# Side-chain changes in a minibinder for a YbjN domain-containing protein

A phenylalanine near the C-terminus of the target, a YbjN domain-containing protein, lay among side chains from two helices of a 73-residue minibinder. All structures and binding outcomes described here were computed, and none was measured.

Target sequence: METFAEVRKHIMDLYELRIDEPFIISFEYPIADNDRRQSIFLAELETADGRRVLRVETPVAPLSDLDAEKCLRINLTQRVGYIAVGDLEGVPYIKMCENLPYAFVGEEELDYTIRNVATTADKMEQFLEPGEDIA

Starting binder sequence: HLSKAEREAMKADIQFNTDRFREIQGLKKEDLIVTDEIIDGMVDHFSKQPNTEDPMVLSFFLLLLMQNQQAAQ

That residue, target Phe127, met binder helices 2 and 3, while helix 1 lay against target Lys70 and Arg73. Each variant was built on and compared with the incumbent, the best design up to that point.

## The Phe127 surface and the helix 1 flank

H45F replaced a histidine in binder helix 2 that rested against target Phe127. When it was introduced, the predicted complex was tighter, and the variant became the incumbent. Phe45 kept that contact and also reached target Gln126, suggesting that a less polar ring suited this surface.

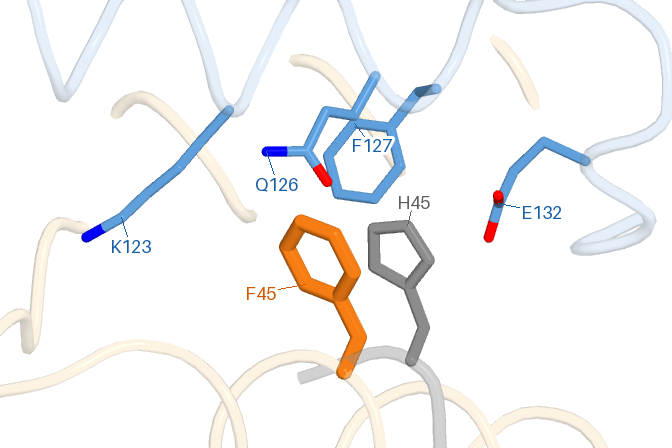
H45F beside target Gln126 and Phe127, with the old side chain gray, the new one orange and target residues blue. These views use one predicted model apiece and draw its polar contacts as dashes; only those that persist from model to model count as bonds in the text.

F61I changed a helix 3 residue lying against target Phe127 and Ile134. The computed effect on binding was unfavorable. Isoleucine reached both partners, but binder Val57 lost contact with Phe127, so the smaller, branched side chain may have supported this cluster less well.

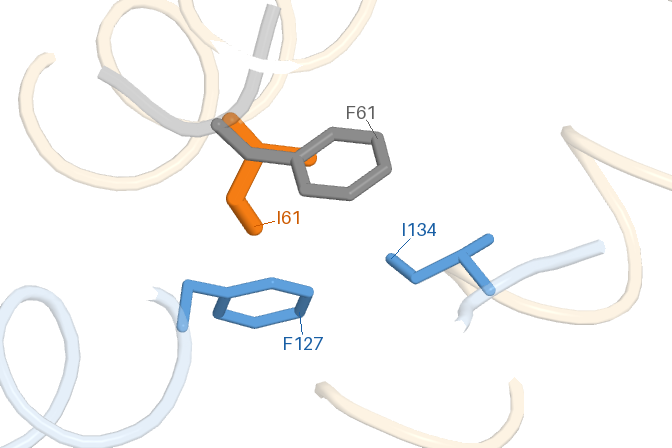
F61I beside target Phe127 and Ile134.

F21Q replaced a helix 1 ring that only grazed target Ile74. With it, the binder was predicted to grip worse. Gln21 brushed target Ile74 and Thr77, and contacts shifted around distant target Lys123, none of which clearly explained the loss.

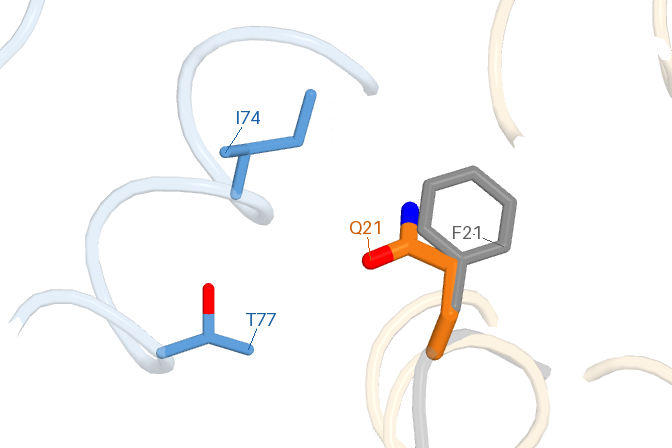
F21Q near target Ile74 and Thr77.

R20S/M66T shortened binder Arg20, which skimmed target Leu76 and Thr77, and Met66, which lay along target Lys70. The calculation suggested unchanged binding, and the incumbent stayed. Ser20 had no stable contact and Thr66 scarcely reached Lys70, implying that both original contacts were peripheral.

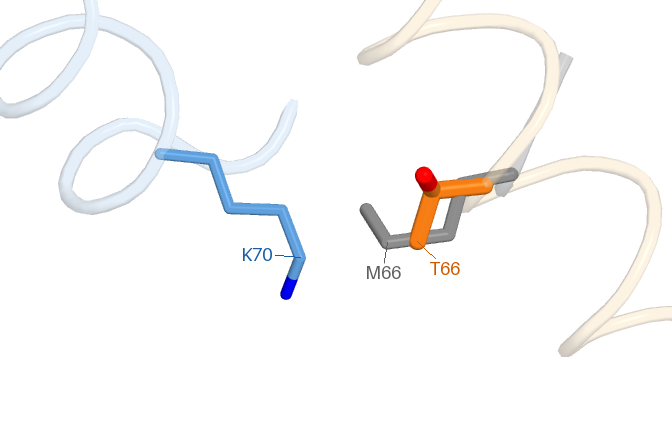
M66T beside target Lys70.

## Helix 3 and its neighbors

F61Y added a hydroxyl to the binder ring touching target Phe127 and Ile134. Judged against the incumbent, the modelled hold was neither firmer nor looser, and the change was not kept. Tyrosine preserved both contacts. Taken with F61I, this pointed to a preference for an aromatic ring.

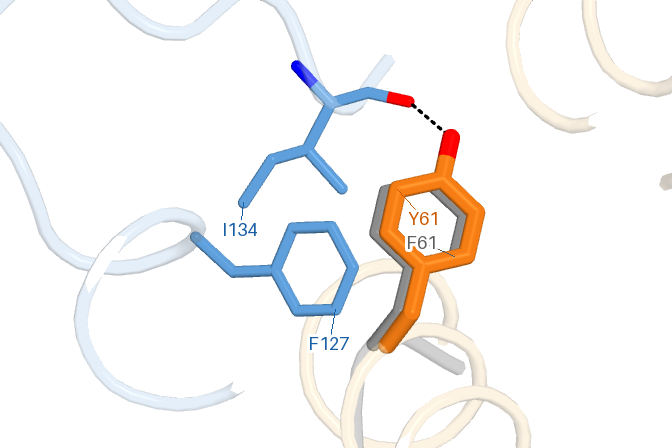
F61Y beside target Phe127 and Ile134.

S59F/L64N altered binder Ser59, which touched target Ile74 and hydrogen-bonded to Thr77, and binder Leu64, which met target Leu66, Phe127 and Leu128. Introducing the pair weakened the predicted complex, and the binder could not be placed reliably. Crowding at position 59 or lost nonpolar packing at 64 could have been responsible.

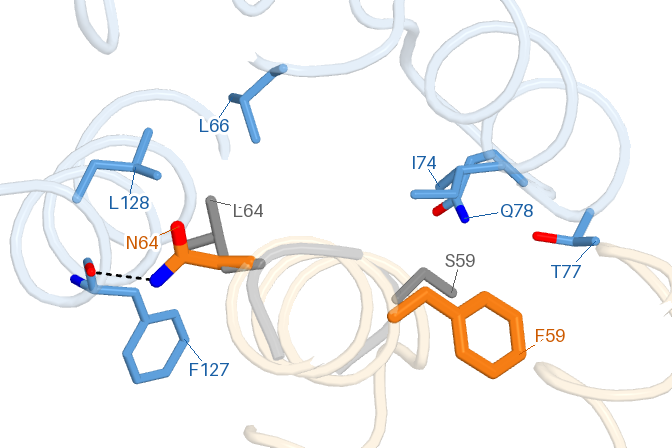
S59F/L64N with target Leu66, Ile74, Thr77, Phe127 and Leu128.

S59T/Q67F changed the same serine along with binder Gln67, which touched target Leu66 and hydrogen-bonded to the backbone of target Asp65 and Asp67. The predicted effect was strongly unfavorable, and no dependable binding arrangement emerged. A phenyl ring cannot make glutamine's hydrogen bonds, although threonine's extra methyl group may also have contributed.

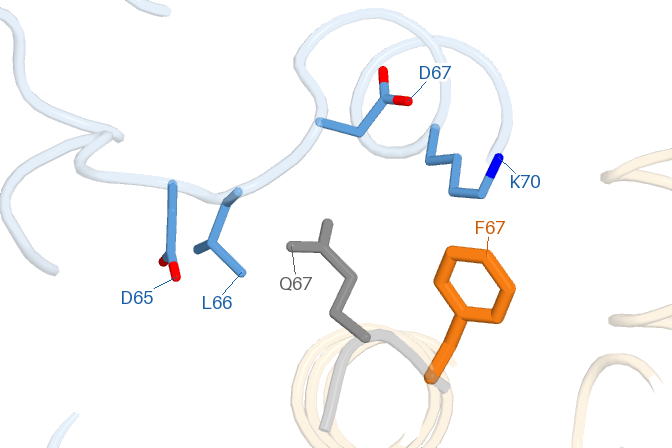
Q67F beside target Asp65, Leu66 and Asp67.

S59L changed only the binder serine facing target Ile74 and Thr77. This binder was expected to grip worse. Leucine touched both residues without the hydrogen bond, and binder Ile24, Asp54 and Met56 each lost an interaction, consistent with extra bulk disturbing a close fit.

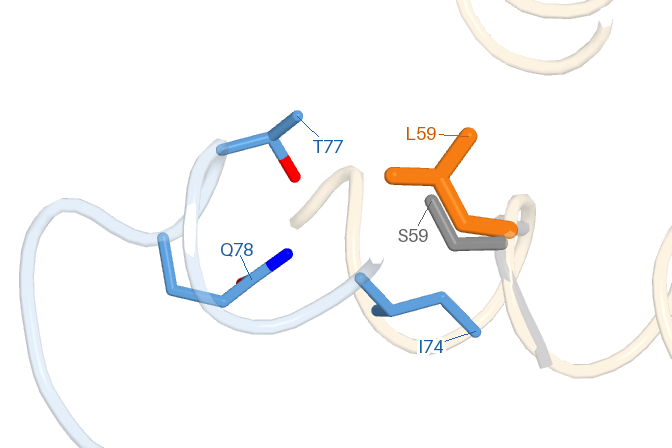
S59L beside target Ile74, Thr77 and Gln78.

Q25N shortened a helix 1 glutamine that lay against target Lys70 and Arg73 and hydrogen-bonded to the Lys70 backbone. Modelling suggested poorer binding. Asn25 retained both neighbors but lost the bond, probably because its amide fell one methylene short.

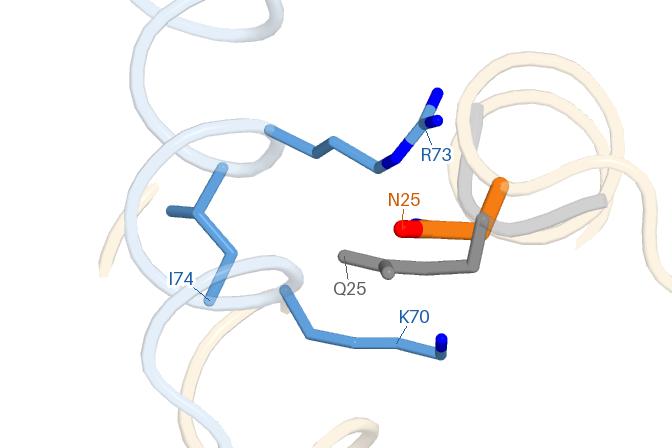
Q25N beside target Lys70 and Arg73.

M56N/Q67I replaced binder Met56, nestled among target Gln78, Tyr82, Ile83, Met96, Thr120 and Met124, and the backbone-binding Gln67. The predicted hold was looser than the incumbent's. Asn56 touched target Gln78 and bonded to the Val80 backbone, while Ile67 kept only the contact with target Leu66. The vacated pocket and the missing glutamine bonds were both plausible causes.

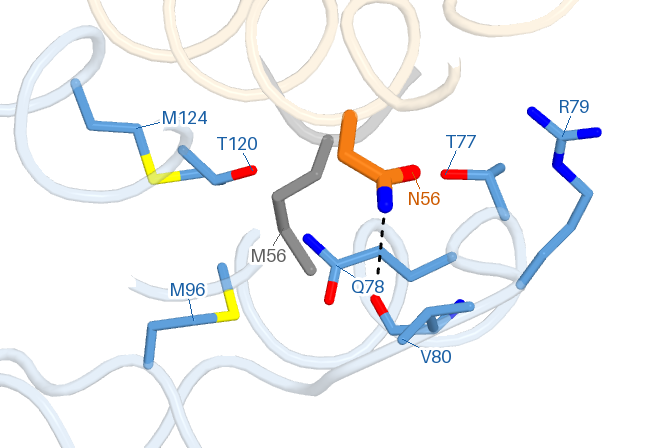
M56N among target Gln78, Val80, Met96, Thr120 and Met124.

L65F enlarged a helix 3 residue that just reached target Ala135. The computed complex became weaker. Phe65 settled against target Ile134, but binder Met56 and Ser59 lost hydrogen bonds to target Gln78 and Thr77, respectively. Accommodating the ring may have shifted the helix.

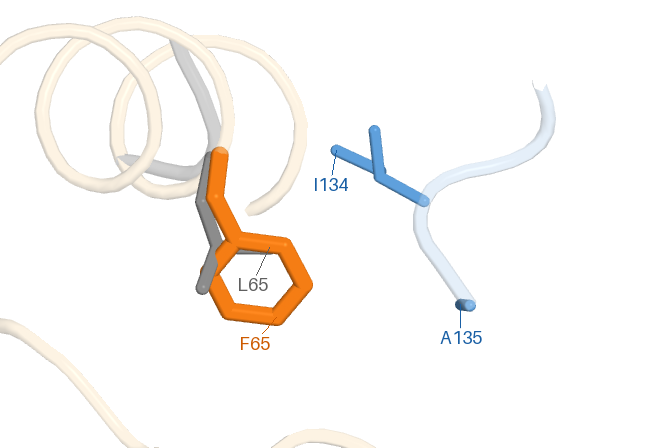
L65F beside target Ile134 and Ala135.

L65D put a charge in place of the same leucine near target Ala135. Its predicted effect was neutral, and it was not retained. Asp65 made no lasting contact, suggesting that this edge position added little directly and tolerated a short side chain more readily than a bulky one.

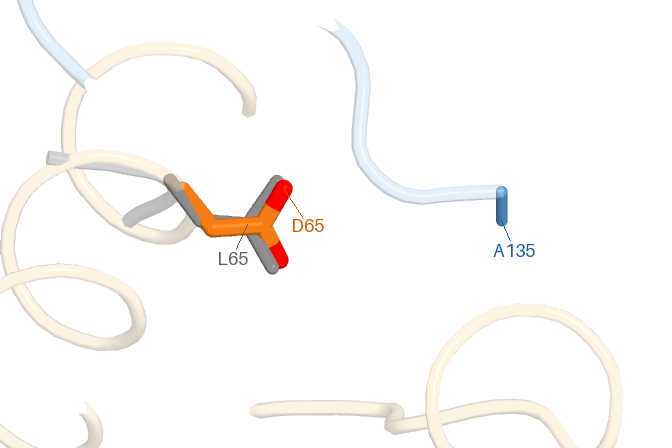
L65D near target Ala135.

F60V/L63K altered the middle of helix 3, where Phe60 met target Leu66, Met124 and Leu128, and Leu63 met target Lys70, Cys71 and Ile74. With both changes, the modelled grip was far worse and the binder's placement uncertain. Shrinking one hydrophobic side chain and charging another likely disrupted the interface core, though their effects could not be separated.

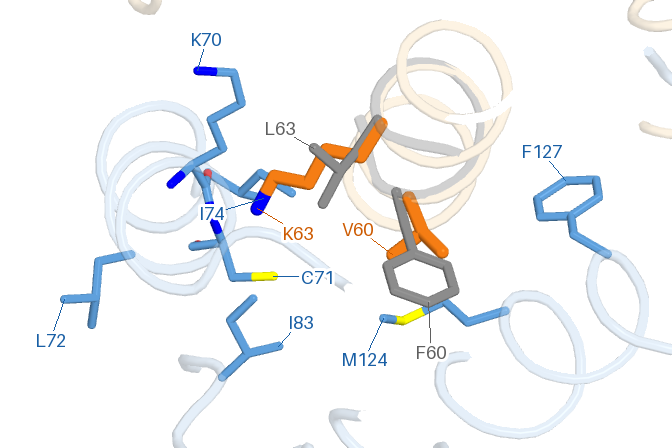
F60V/L63K laid onto the earlier design's pose, with target Lys70, Cys71, Ile74 and Met124.

## The binder loop and the interface rim

T52D changed a residue in the loop before helix 3 that lightly touched target Lys123. The calculation suggested better binding, and the change was carried forward. Asp52 hydrogen-bonded to target Tyr112, while binder Asp54 formed a salt bridge with Lys123. That bridge had also appeared with F21Q, so the carboxylate's bond to tyrosine seemed the likelier source of the gain.

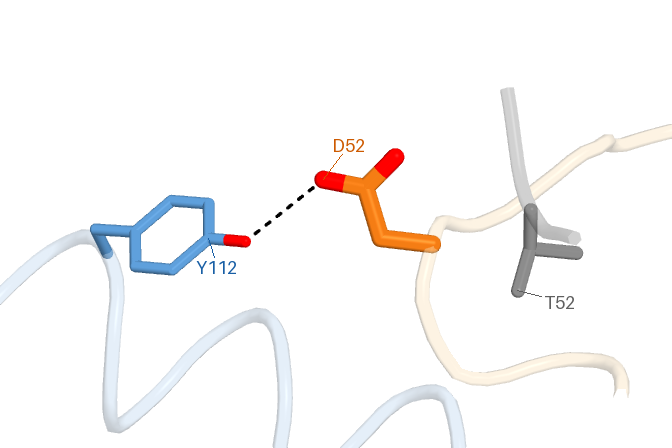
T52D beside target Tyr112, with the old binder laid onto the new pose.

E53N/M66Y replaced binder Glu53, in marginal contact with target Gln78, Val80, Asn116 and Thr120, and binder Met66, which rested on target Lys70. The predicted hold was firmer, making this variant the incumbent. Asn53 hydrogen-bonded to Gln78, Asn116 and Thr120, binder Asn51 gained a bond to Asn116, and Tyr66 stayed against Lys70. An amide that both donates and accepts hydrogen bonds plausibly suited this polar patch, but neither change was tested alone.

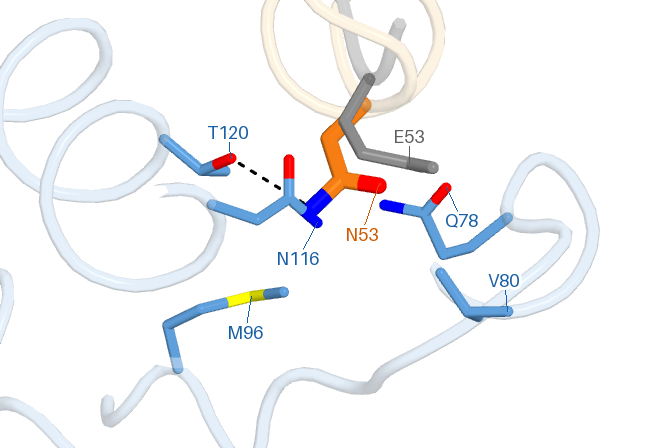
E53N among target Gln78, Asn116 and Thr120.

Q49E added a charge to a binder loop residue that had a backbone hydrogen bond with target Lys123. The modelled complex was about as tight as before, and glutamine stayed. Glu49 kept the bond, as would be expected of a main-chain interaction.

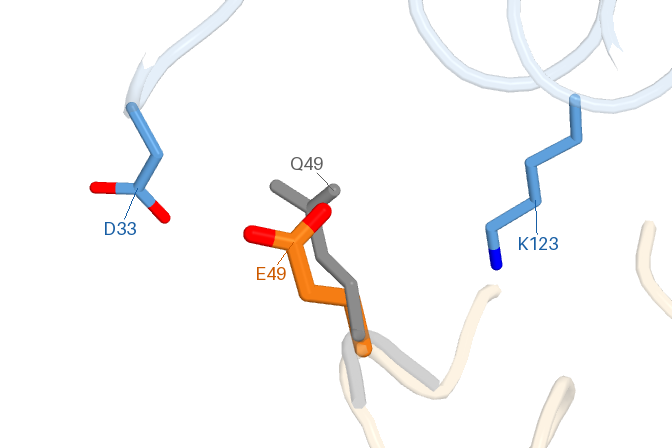
Q49E with target Asp33 and Lys123.

M42L/N68K changed Met42 in helix 2, which grazed target Ile134, and Asn68 in helix 3, which had no persistent partner. The computed effect on binding was favorable, and both were kept. Leu42 sat against Ile134, and Lys68 formed a salt bridge with target Asp133. Closer packing, charge pairing or both could have helped secure the target's tail.

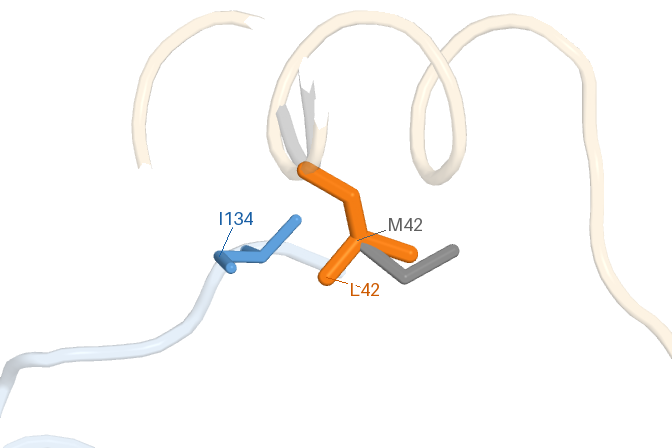
M42L beside target Ile134.

Q49R/K68N replaced the loop glutamine bonded to target Lys123 and the binder lysine paired with target Asp133. The binder was predicted to grip about the same, so the incumbent stood. Arg49 formed a salt bridge with target Asp122 but approached the like-charged target Arg36, and Asn68 lost the Asp133 bridge. These effects may have cancelled, or each may have been small.

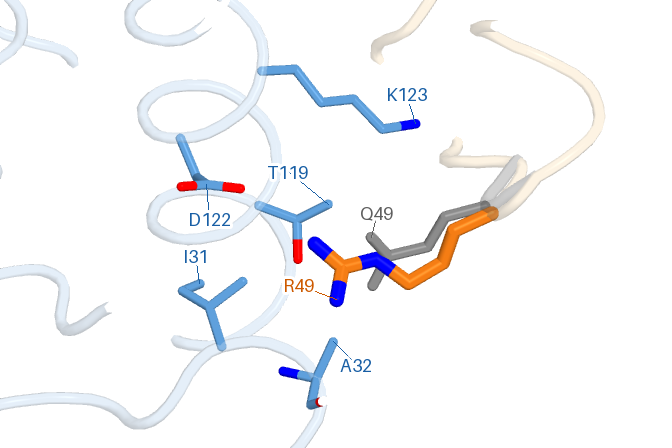
Q49R near target Thr119, Asp122 and Lys123.

I24R/Q25K changed helix 1, where Ile24 contacted target Arg73, Leu76 and Thr77, and Gln25 bonded to the backbone of target Lys70. Modelling suggested far poorer binding and gave no trustworthy placement. Two new positive charges may have been repelled by Lys70 and Arg73, in addition to any loss of packing and hydrogen bonding.

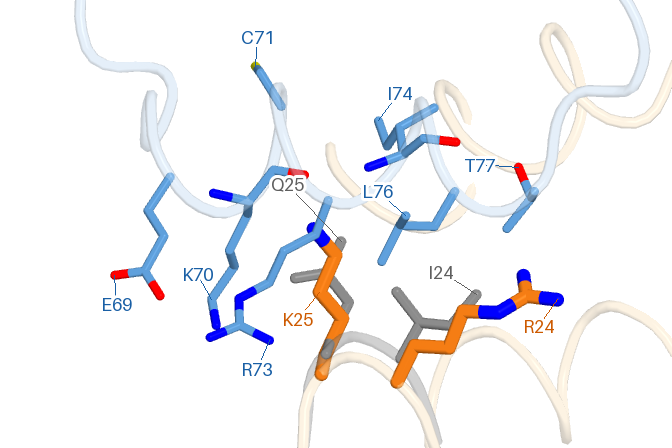
I24R/Q25K laid onto the earlier design's pose, with target Lys70, Arg73, Leu76 and Thr77.

## The whole interface

The best design overall carried M42L/H45F/T52D/E53N/M66Y/N68K. It was predicted to bind far better than the starting design, and its interface was modelled with confidence.

Final binder sequence: HLSKAEREAMKADIQFNTDRFREIQGLKKEDLIVTDEIIDGLVDFFSKQPNDNDPMVLSFFLLLLYQKQQAAQ

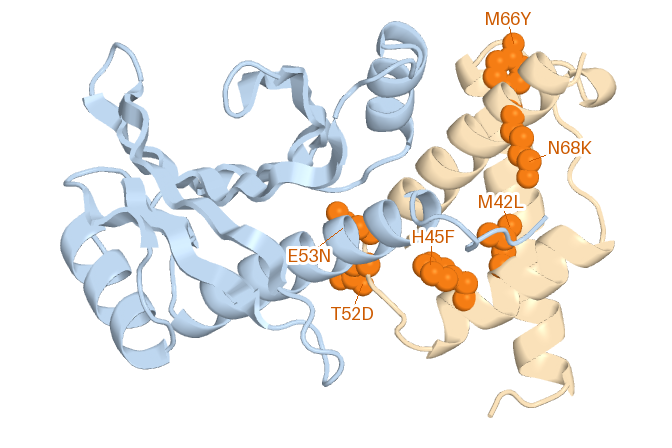
The final complex, with the target pale blue, the binder pale orange and side chains that differ from the start as orange spheres.

The predictions favored a hydrophobic face on binder helix 3, built from Met56, Phe60, Leu63 and Leu64, although these were changed only in paired variants. Around target Phe127, they favored phenylalanine at binder position 45 and an aromatic ring at 61. The preferred binder also kept a small serine at 59 and glutamines at 25 and 67 that reached the target backbone. In its loop, aspartate at 52 and asparagine at 53, the latter introduced with Tyr66, supplied hydrogen bonds, while Leu42 and Lys68 together engaged the target's tail.

Binder positions 20, 49 and 66 appeared more permissive. The predictions weighed against bulky side chains at 59 or 65, glutamine in place of Phe21, a shorter amide at 25, a smaller or more polar hydrophobic face, and paired positive charges opposite target Lys70 and Arg73.